# Substitutions in a minibinder designed against a CheW-like domain

The starting design is a helical minibinder of 94 residues, for which modelling finds no well-defined position on its target, a CheW-like domain-containing protein from Cytophagales. All structures and binding effects described here are computed rather than measured.

Target sequence: MRTQMPCLLFSLNKELFGIDVENVLRVINLEKLMKVPKSPDFIAGALSLEGNVIPVVDLGKKIELGATTIDKRTKVIILQVHHEDDSIDVGVLIDEVLDVVTINESKVLPPVLDKMGFNTQTLDGMYKIEEDFYMILNATKVFEKELATLV

Starting design: NLEGLDFKELLKEFKKRAKEILEEVKRALKKAKTTYEADLVKINGLGNLQHLYANFLPYASDKEKLKKEEKKVAKKIKKVYEKRYKELEKIEAQ

A model of the two together, with the target as the first chain:
């Protein structure tokens, strides 16, 4: 049973987030994306990484926080999200990477649903570091519908 | 194969691979031309170290000593990053 989780801290739309580094393959700069015709609104496009085509998700749209502002500073977190014996690789757009820290999972607090105004079902909870609160995303919950189609 | 190692051997192997990560971070920082690139080198280096730590942890009989070693290398990564970041800031200000 793991009580400590290494967390990649990042910002998106002026909000602070964390995500389990176990799900993070790497972070890259955003380059030109290939268009994906007839894709859901939250798909920003696709990129080629090491010979594989990876979909890139506008994370702000996906979690209902509002569209990601795309500029030259925009970064892509390349996630590997596991489902049983399979996995999907997906890029998510973010604003800035901040740090990699270890958090104590027993200190993750439930989200405050009535005050957040976006889809908090994608969160494991909230975590305080110094004076700041970070929303801890669960990659599996974010992509739950997409993982269900891997049959 | 980590499963067959006693803790002394396991820690030695962890130190070897963690040192390789640190050396790759140093090489990548030398190639970085902006503070932005240096930020990515640091983040990806710390992520690689965490993946290494996670792979070794199930086999460690002394989990505290393994964590202490991981923290030592993470501190070194951050230290070499900070030195390079300050150099790049000066270049960008010119």
């Amino acid at each position: 049973m793991r009580t400590q989780m290494p967390c990649l801290l990042f910002s998106l739309n002026k909000e602070l987030f964390g995500i389990d580094v176990e799900n993070v393959l790497r972070v890259i700069n955003l380059e030109k994306l290939m268009k994906v015709p007839k894709s859901p609104d939250f798909i920003a496009g696709a990129l080629s990484l090491e010979g594989n085509v990876i979909p890139v998700v506008d994370l702000g749209k996906k979690i209902e926080l509002g569209a990601t502002t795309i500029d030259k500073r925009t970064k892509v977190i390349i996630l590997q999200v596991h489902h049983e014996d399979d996995s999907i690789d997906v890029g998510v757009l973010i604003d800035e990477v901040l740090d990699v820290v270890t958090i104590n999972e027993s200190k993750v607090l439930p989200p405050v649903l009535d005050k957040m105004g976006f889809n908090t079902q994608t969160l494991d909870g909230m975590y305080k570091i110094e004076e700041d609160f970070y929303m801890i995303l669960n990659a599996t919950k974010v992509f739950e519908k997409e993982l269900a189609t891997l049959v | 194969n980590l499963e067959g190692l006693d803790f002394k051997e396991l820690l030695k192997e962890f130190k070897k691979r963690a040192k390789e990560i640190l050396e790759e971070v140093k090489r990548a920082l030398k190639k970085a031309k902006t503070t932005y690139e240096a930020d990515l080198v640091k983040i990806n280096g710390l992520g690689n170290l965490q993946h290494l730590y996670a792979n070794f942890l199930p086999y460690a009989s002394d989990k505290e000593k393994l964590k202490k070693e991981e923290k030592k290398v993470a501190k070194k990564i951050k230290k070499v990053y900070e030195k390079r970041y300050k150099e790049l800031e000066k270049i960008e200000a010119q």

Each variant is compared with the parent sequence, meaning the best design up to that point. Substitutions are always in the binder.

## Helix 2 near the target's strands

L40V shortens a leucine in helix 2, which has no assignable contacts in the unsettled starting model. It probably improves binding by a large margin. The binder now takes a defined pose, with V40 against target V27, I28 and K75. A compact, β-branched side chain may fit where the longer leucine cannot. This variant becomes the parent sequence.

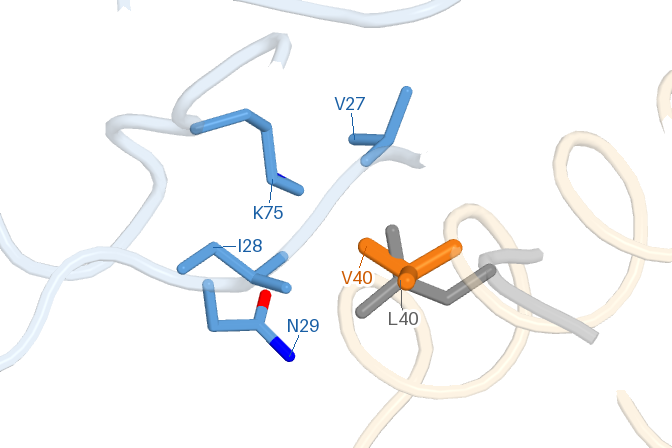
L40V beside target V27, I28, N29 and K75, with the old side chain gray, the new one orange and target residues blue. In every panel, a dashed line is a polar contact in that particular model; the discussion ignores those that don't recur across predictions.

D39L replaces an aspartate that only grazes target V97. The modelled interaction loses much of its strength, and the binder has no reliable placement. So faint a contact does not explain the loss, and D39 is retained.

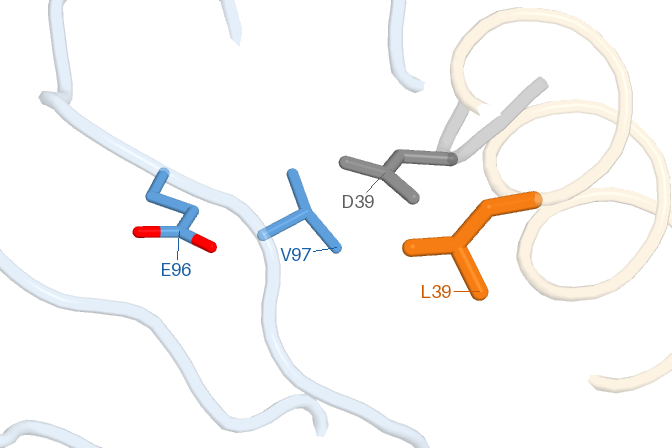
D39L with target E96 and V97.

E37V exchanges a glutamate at the fringe of target N29 for valine. Predicted engagement of the target is sharply reduced, with no settled pose. Valine favors helices less than glutamate does, which may matter more than the marginal contact. E37 stays.

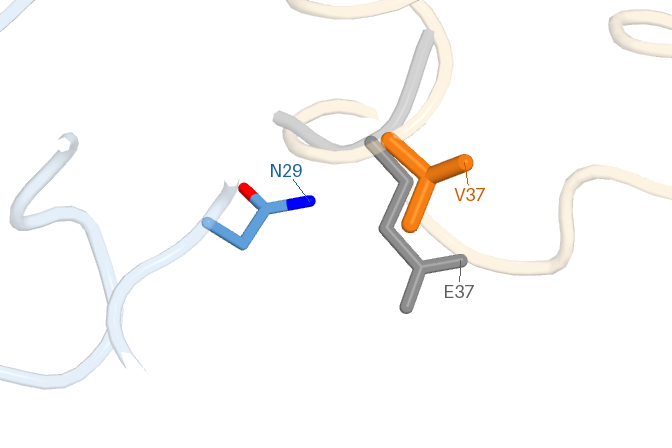
E37V near target N29, laid onto the parent's pose.

## Side chains along helices 2 and 3

K42Y/H51V alters two residues that hydrogen-bond to the target backbone: K42 at L98, and H51 at V21 and V24. H51 also rests against V21. The pair is predicted to reduce affinity greatly, and docking becomes uncertain. Valine cannot form side-chain hydrogen bonds and tyrosine differs from lysine in shape and charge, so either could be responsible. Neither is kept.

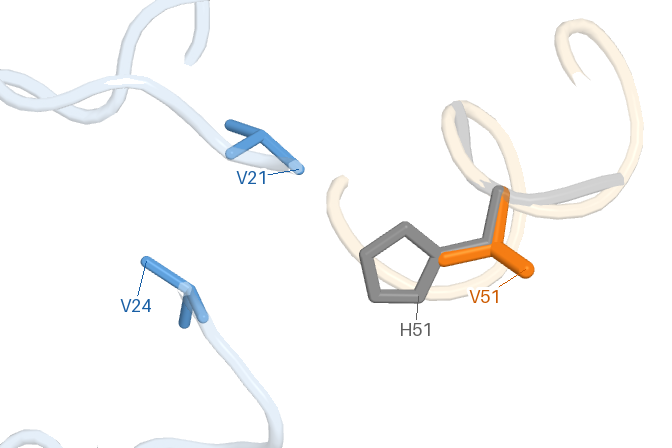
H51V from K42Y/H51V, laid onto the parent's pose with target V21 and V24.

Q50Y/K78N changes a glutamine lying against target P6 and a helix 3 lysine that forms a salt bridge with target D99. With both in the binder, expected affinity falls steeply and no dependable pose emerges. Added bulk at 50 or lost charge at 78 could account for this. The parent sequence is unchanged.

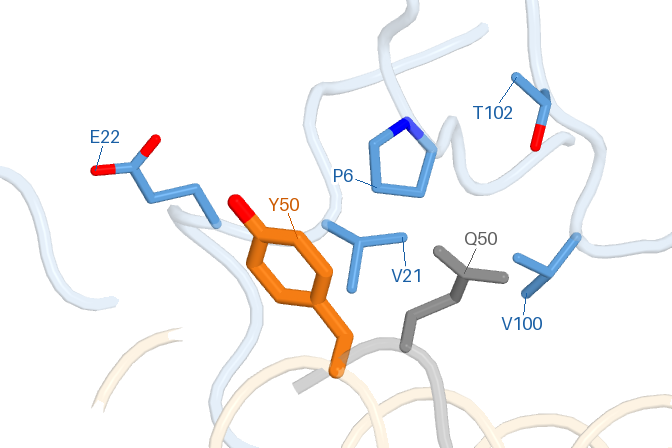
Q50Y from Q50Y/K78N, with target P6, V21, E22, V100 and T102.

N44Y replaces an asparagine that sits against target V27 and hydrogen-bonds to its backbone. Computed affinity moves far downward, and the pose is lost. Asparagine's short amide suits exposed backbone groups on a strand, whereas a tyrosine ring is probably too large to make the same bond. N44 is retained.

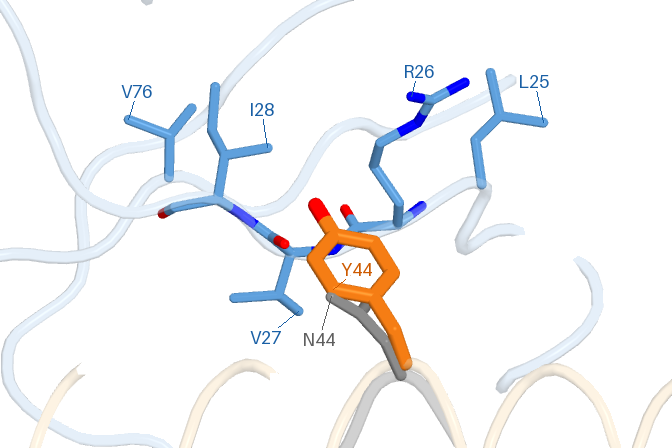
N44Y laid onto the parent's pose, with target L25, R26, V27, I28 and V76.

K78N, now alone, replaces the lysine paired with target D99. It probably impairs binding severely, again leaving the binder without a clear placement. Short, neutral asparagine cannot form the salt bridge, which is the likely cause. This substitution is enough to explain the Q50Y/K78N result, so the effect of Q50Y remains unknown. K78 stays.

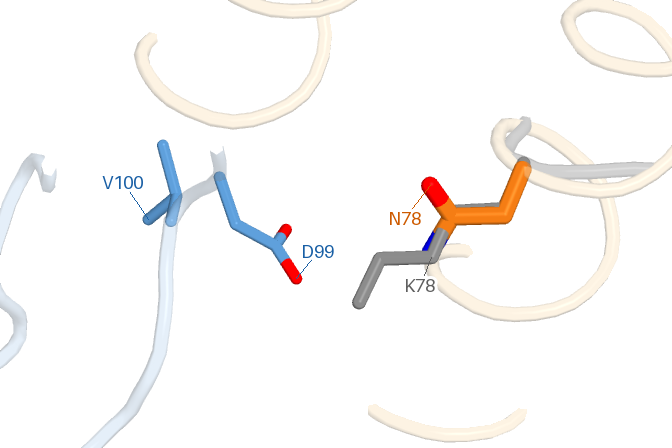
K78N laid onto the parent's pose, with target D99 and V100.

I43M/K78T changes the same lysine together with an isoleucine nestled against target L8, V97 and D99. The predicted interaction is far weaker than the parent's and has no defined geometry. Threonine, like asparagine, gives up the salt bridge, so the loss cannot be pinned on methionine. Both substitutions are discarded.

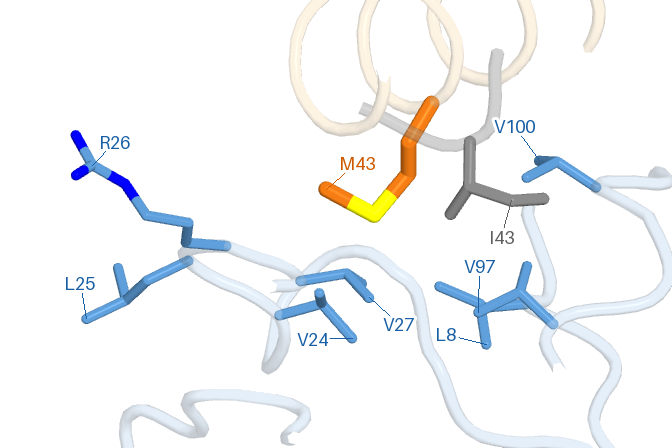
I43M from I43M/K78T, with target L8, V24, L25, R26, V27, V97 and V100.

H51D puts aspartate in place of the histidine that leans on target V21 and bonds to the backbone of V21 and V24. Modelled engagement drops greatly, and the complex does not settle. Histidine offers a ring for packing and an NH that can donate to backbone carbonyls. Aspartate, like the earlier valine, has neither, which plausibly explains the result. H51 is kept.

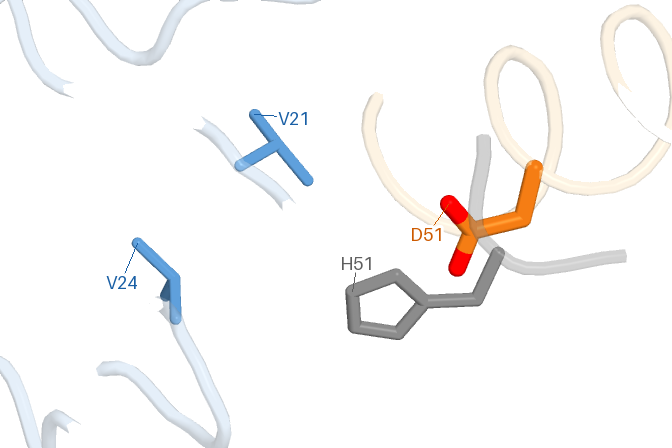
H51D with target V21 and V24.

## The N-terminal end of helix 2

Y36H introduces a smaller ring where tyrosine lies against K72 and R73 in a target loop. It is predicted to enhance affinity. H36 keeps the contact with R73 but not with K72. The smaller ring may be easier to accommodate, although the contacts alone do not account for the gain. L40V/Y36H becomes the parent sequence.

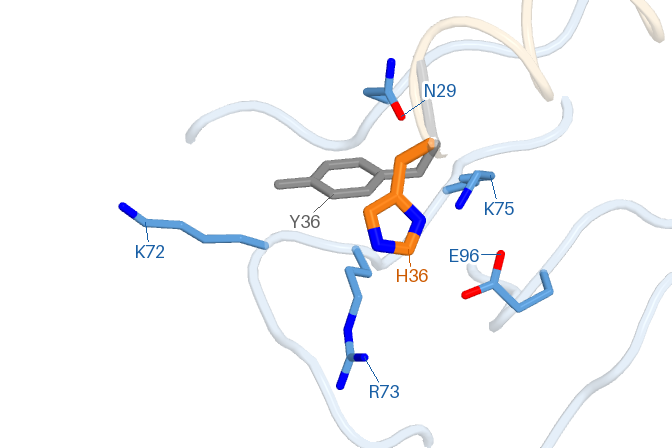
Y36H with target N29, K72, R73, K75 and E96.

## Charged positions outside the interface

K90E reverses the charge of a helix 3 lysine that has no persistent contact with the target. Expected affinity falls markedly. E90 makes no lasting contact either, so any explanation is indirect, perhaps a change in overall charge or in the binder's own stability. K90 is retained.

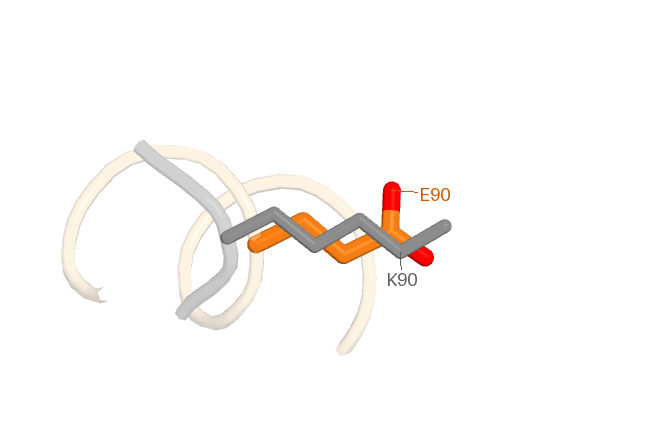
K90E, with no target residue near enough to draw.

R17E reverses a charge in helix 1, where the arginine likewise stays clear of the target. Computed affinity shifts far downward. E17 remains out of contact, while binder I43 gains packing against target V100. These contacts do not explain the decline, and R17 stays.

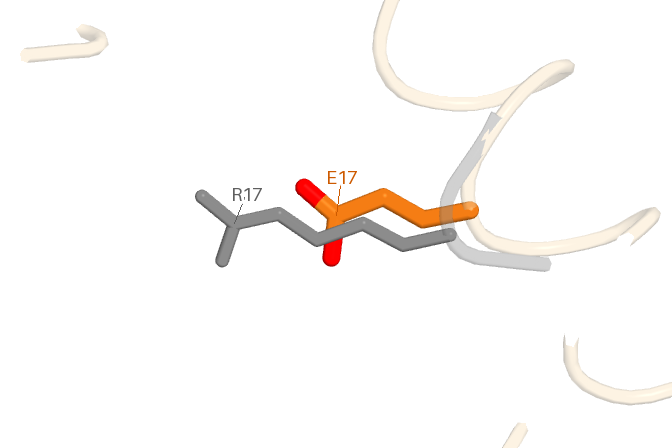
R17E, which has no target residue within drawing range.

## The middle of helix 2

V40S puts a small polar side chain where valine, in the current parent, meets target V27 and K75. It probably impairs binding. S40 hydrogen-bonds to target N29 and K75, the backbone of binder H36 bonds to K75, and binder I43 reaches target V100. The added bonds apparently fail to compensate for the lost nonpolar packing. With leucine also disfavored, the site seems to prefer a compact hydrophobic residue, and V40 is kept.

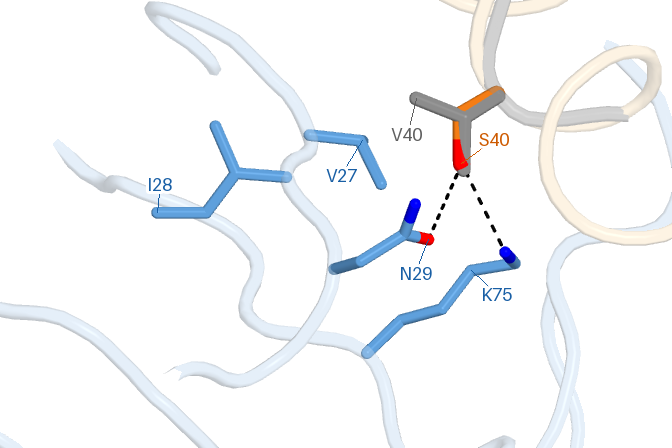
V40S with target V27, I28, N29 and K75.

G47A/K79E adds a methyl group at a glycine that brushes target V21 and V100, and reverses a helix 3 charge that has no stable target contact. The modelled interaction gains strength over the parent's. A47 still only skims the same valines, and E79 stays out of contact. Alanine may steady helix 2, or glutamate may pair with nearby binder lysines, but neither substitution is tested alone. Both are carried forward.

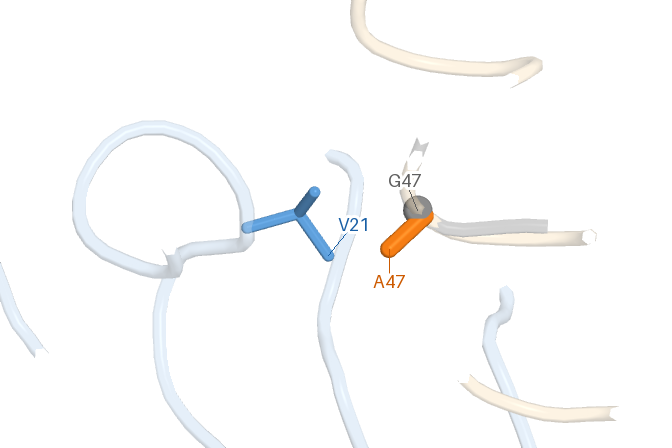
G47A from G47A/K79E, with target V21.

I43K places lysine where isoleucine now contacts target L8, V27, V97 and D99. Predicted engagement is greatly reduced, and no reliable pose remains. Burying a charge among mostly hydrophobic residues is probably costly, even with D99 nearby. I43 is retained.

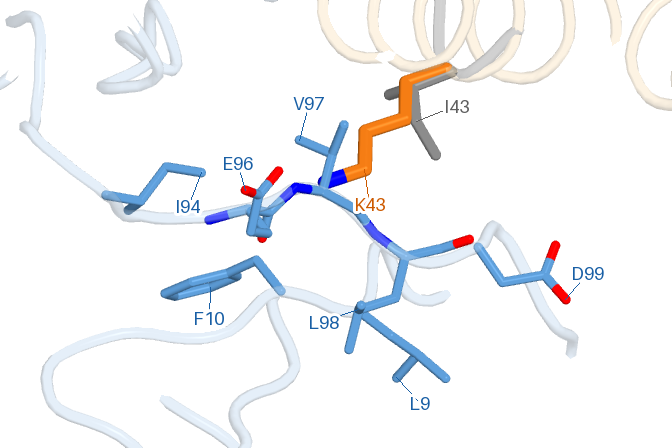
I43K laid onto the parent's pose, with target L9, F10, I94, E96, V97, L98 and D99.

## The resulting interface

The best design overall is Y36H/L40V/G47A/K79E, which has a well-defined modelled interface and is predicted to bind far better than the starting design.

Final design: NLEGLDFKELLKEFKKRAKEILEEVKRALKKAKTTHEADVVKINGLANLQHLYANFLPYASDKEKLKKEEKKVAKKIKEVYEKRYKELEKIEAQ

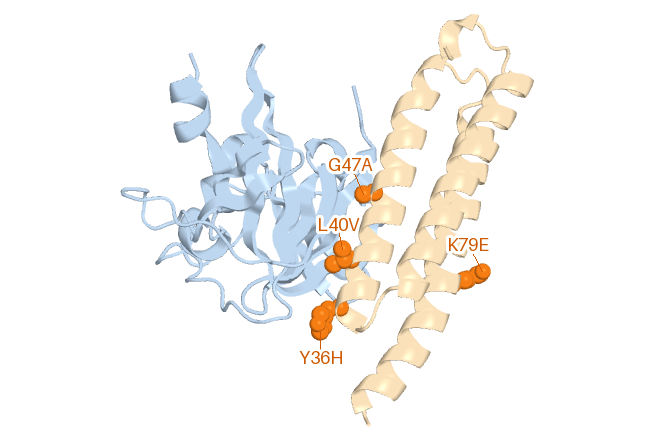
The final complex, with the target pale blue, the binder pale orange and side chains that differ from the start as orange spheres.

The predictions favor a binder that lays helix 2 along the target's strands, with a compact hydrophobic valine at 40 against target V27 and K75, and isoleucine at 43 against L8, V27 and V97. Around these, they favor side chains that hydrogen-bond to the target backbone: N44 to V27, H51 to V24 and, on less direct evidence, K42 to L98. Helix 3 should supply a long, positive side chain at 78 for target D99. Histidine is preferred to tyrosine at 36, and A47 and E79 are supported as a pair. Binder L46 on target V100, Q50 on P6 and V21, and K67 bonded to T102 also contribute contacts, but their individual importance is untested.

The predictions argue against leucine or serine at 40, lysine at 43, a bulky ring at 44, aspartate at 51 and a short, neutral residue at 78. They also disfavor the hydrophobic substitutions E37V and D39L, even though D39 lies near the like-charged target E96, and the charge reversals R17E and K90E, even though neither position is in steady contact with the target.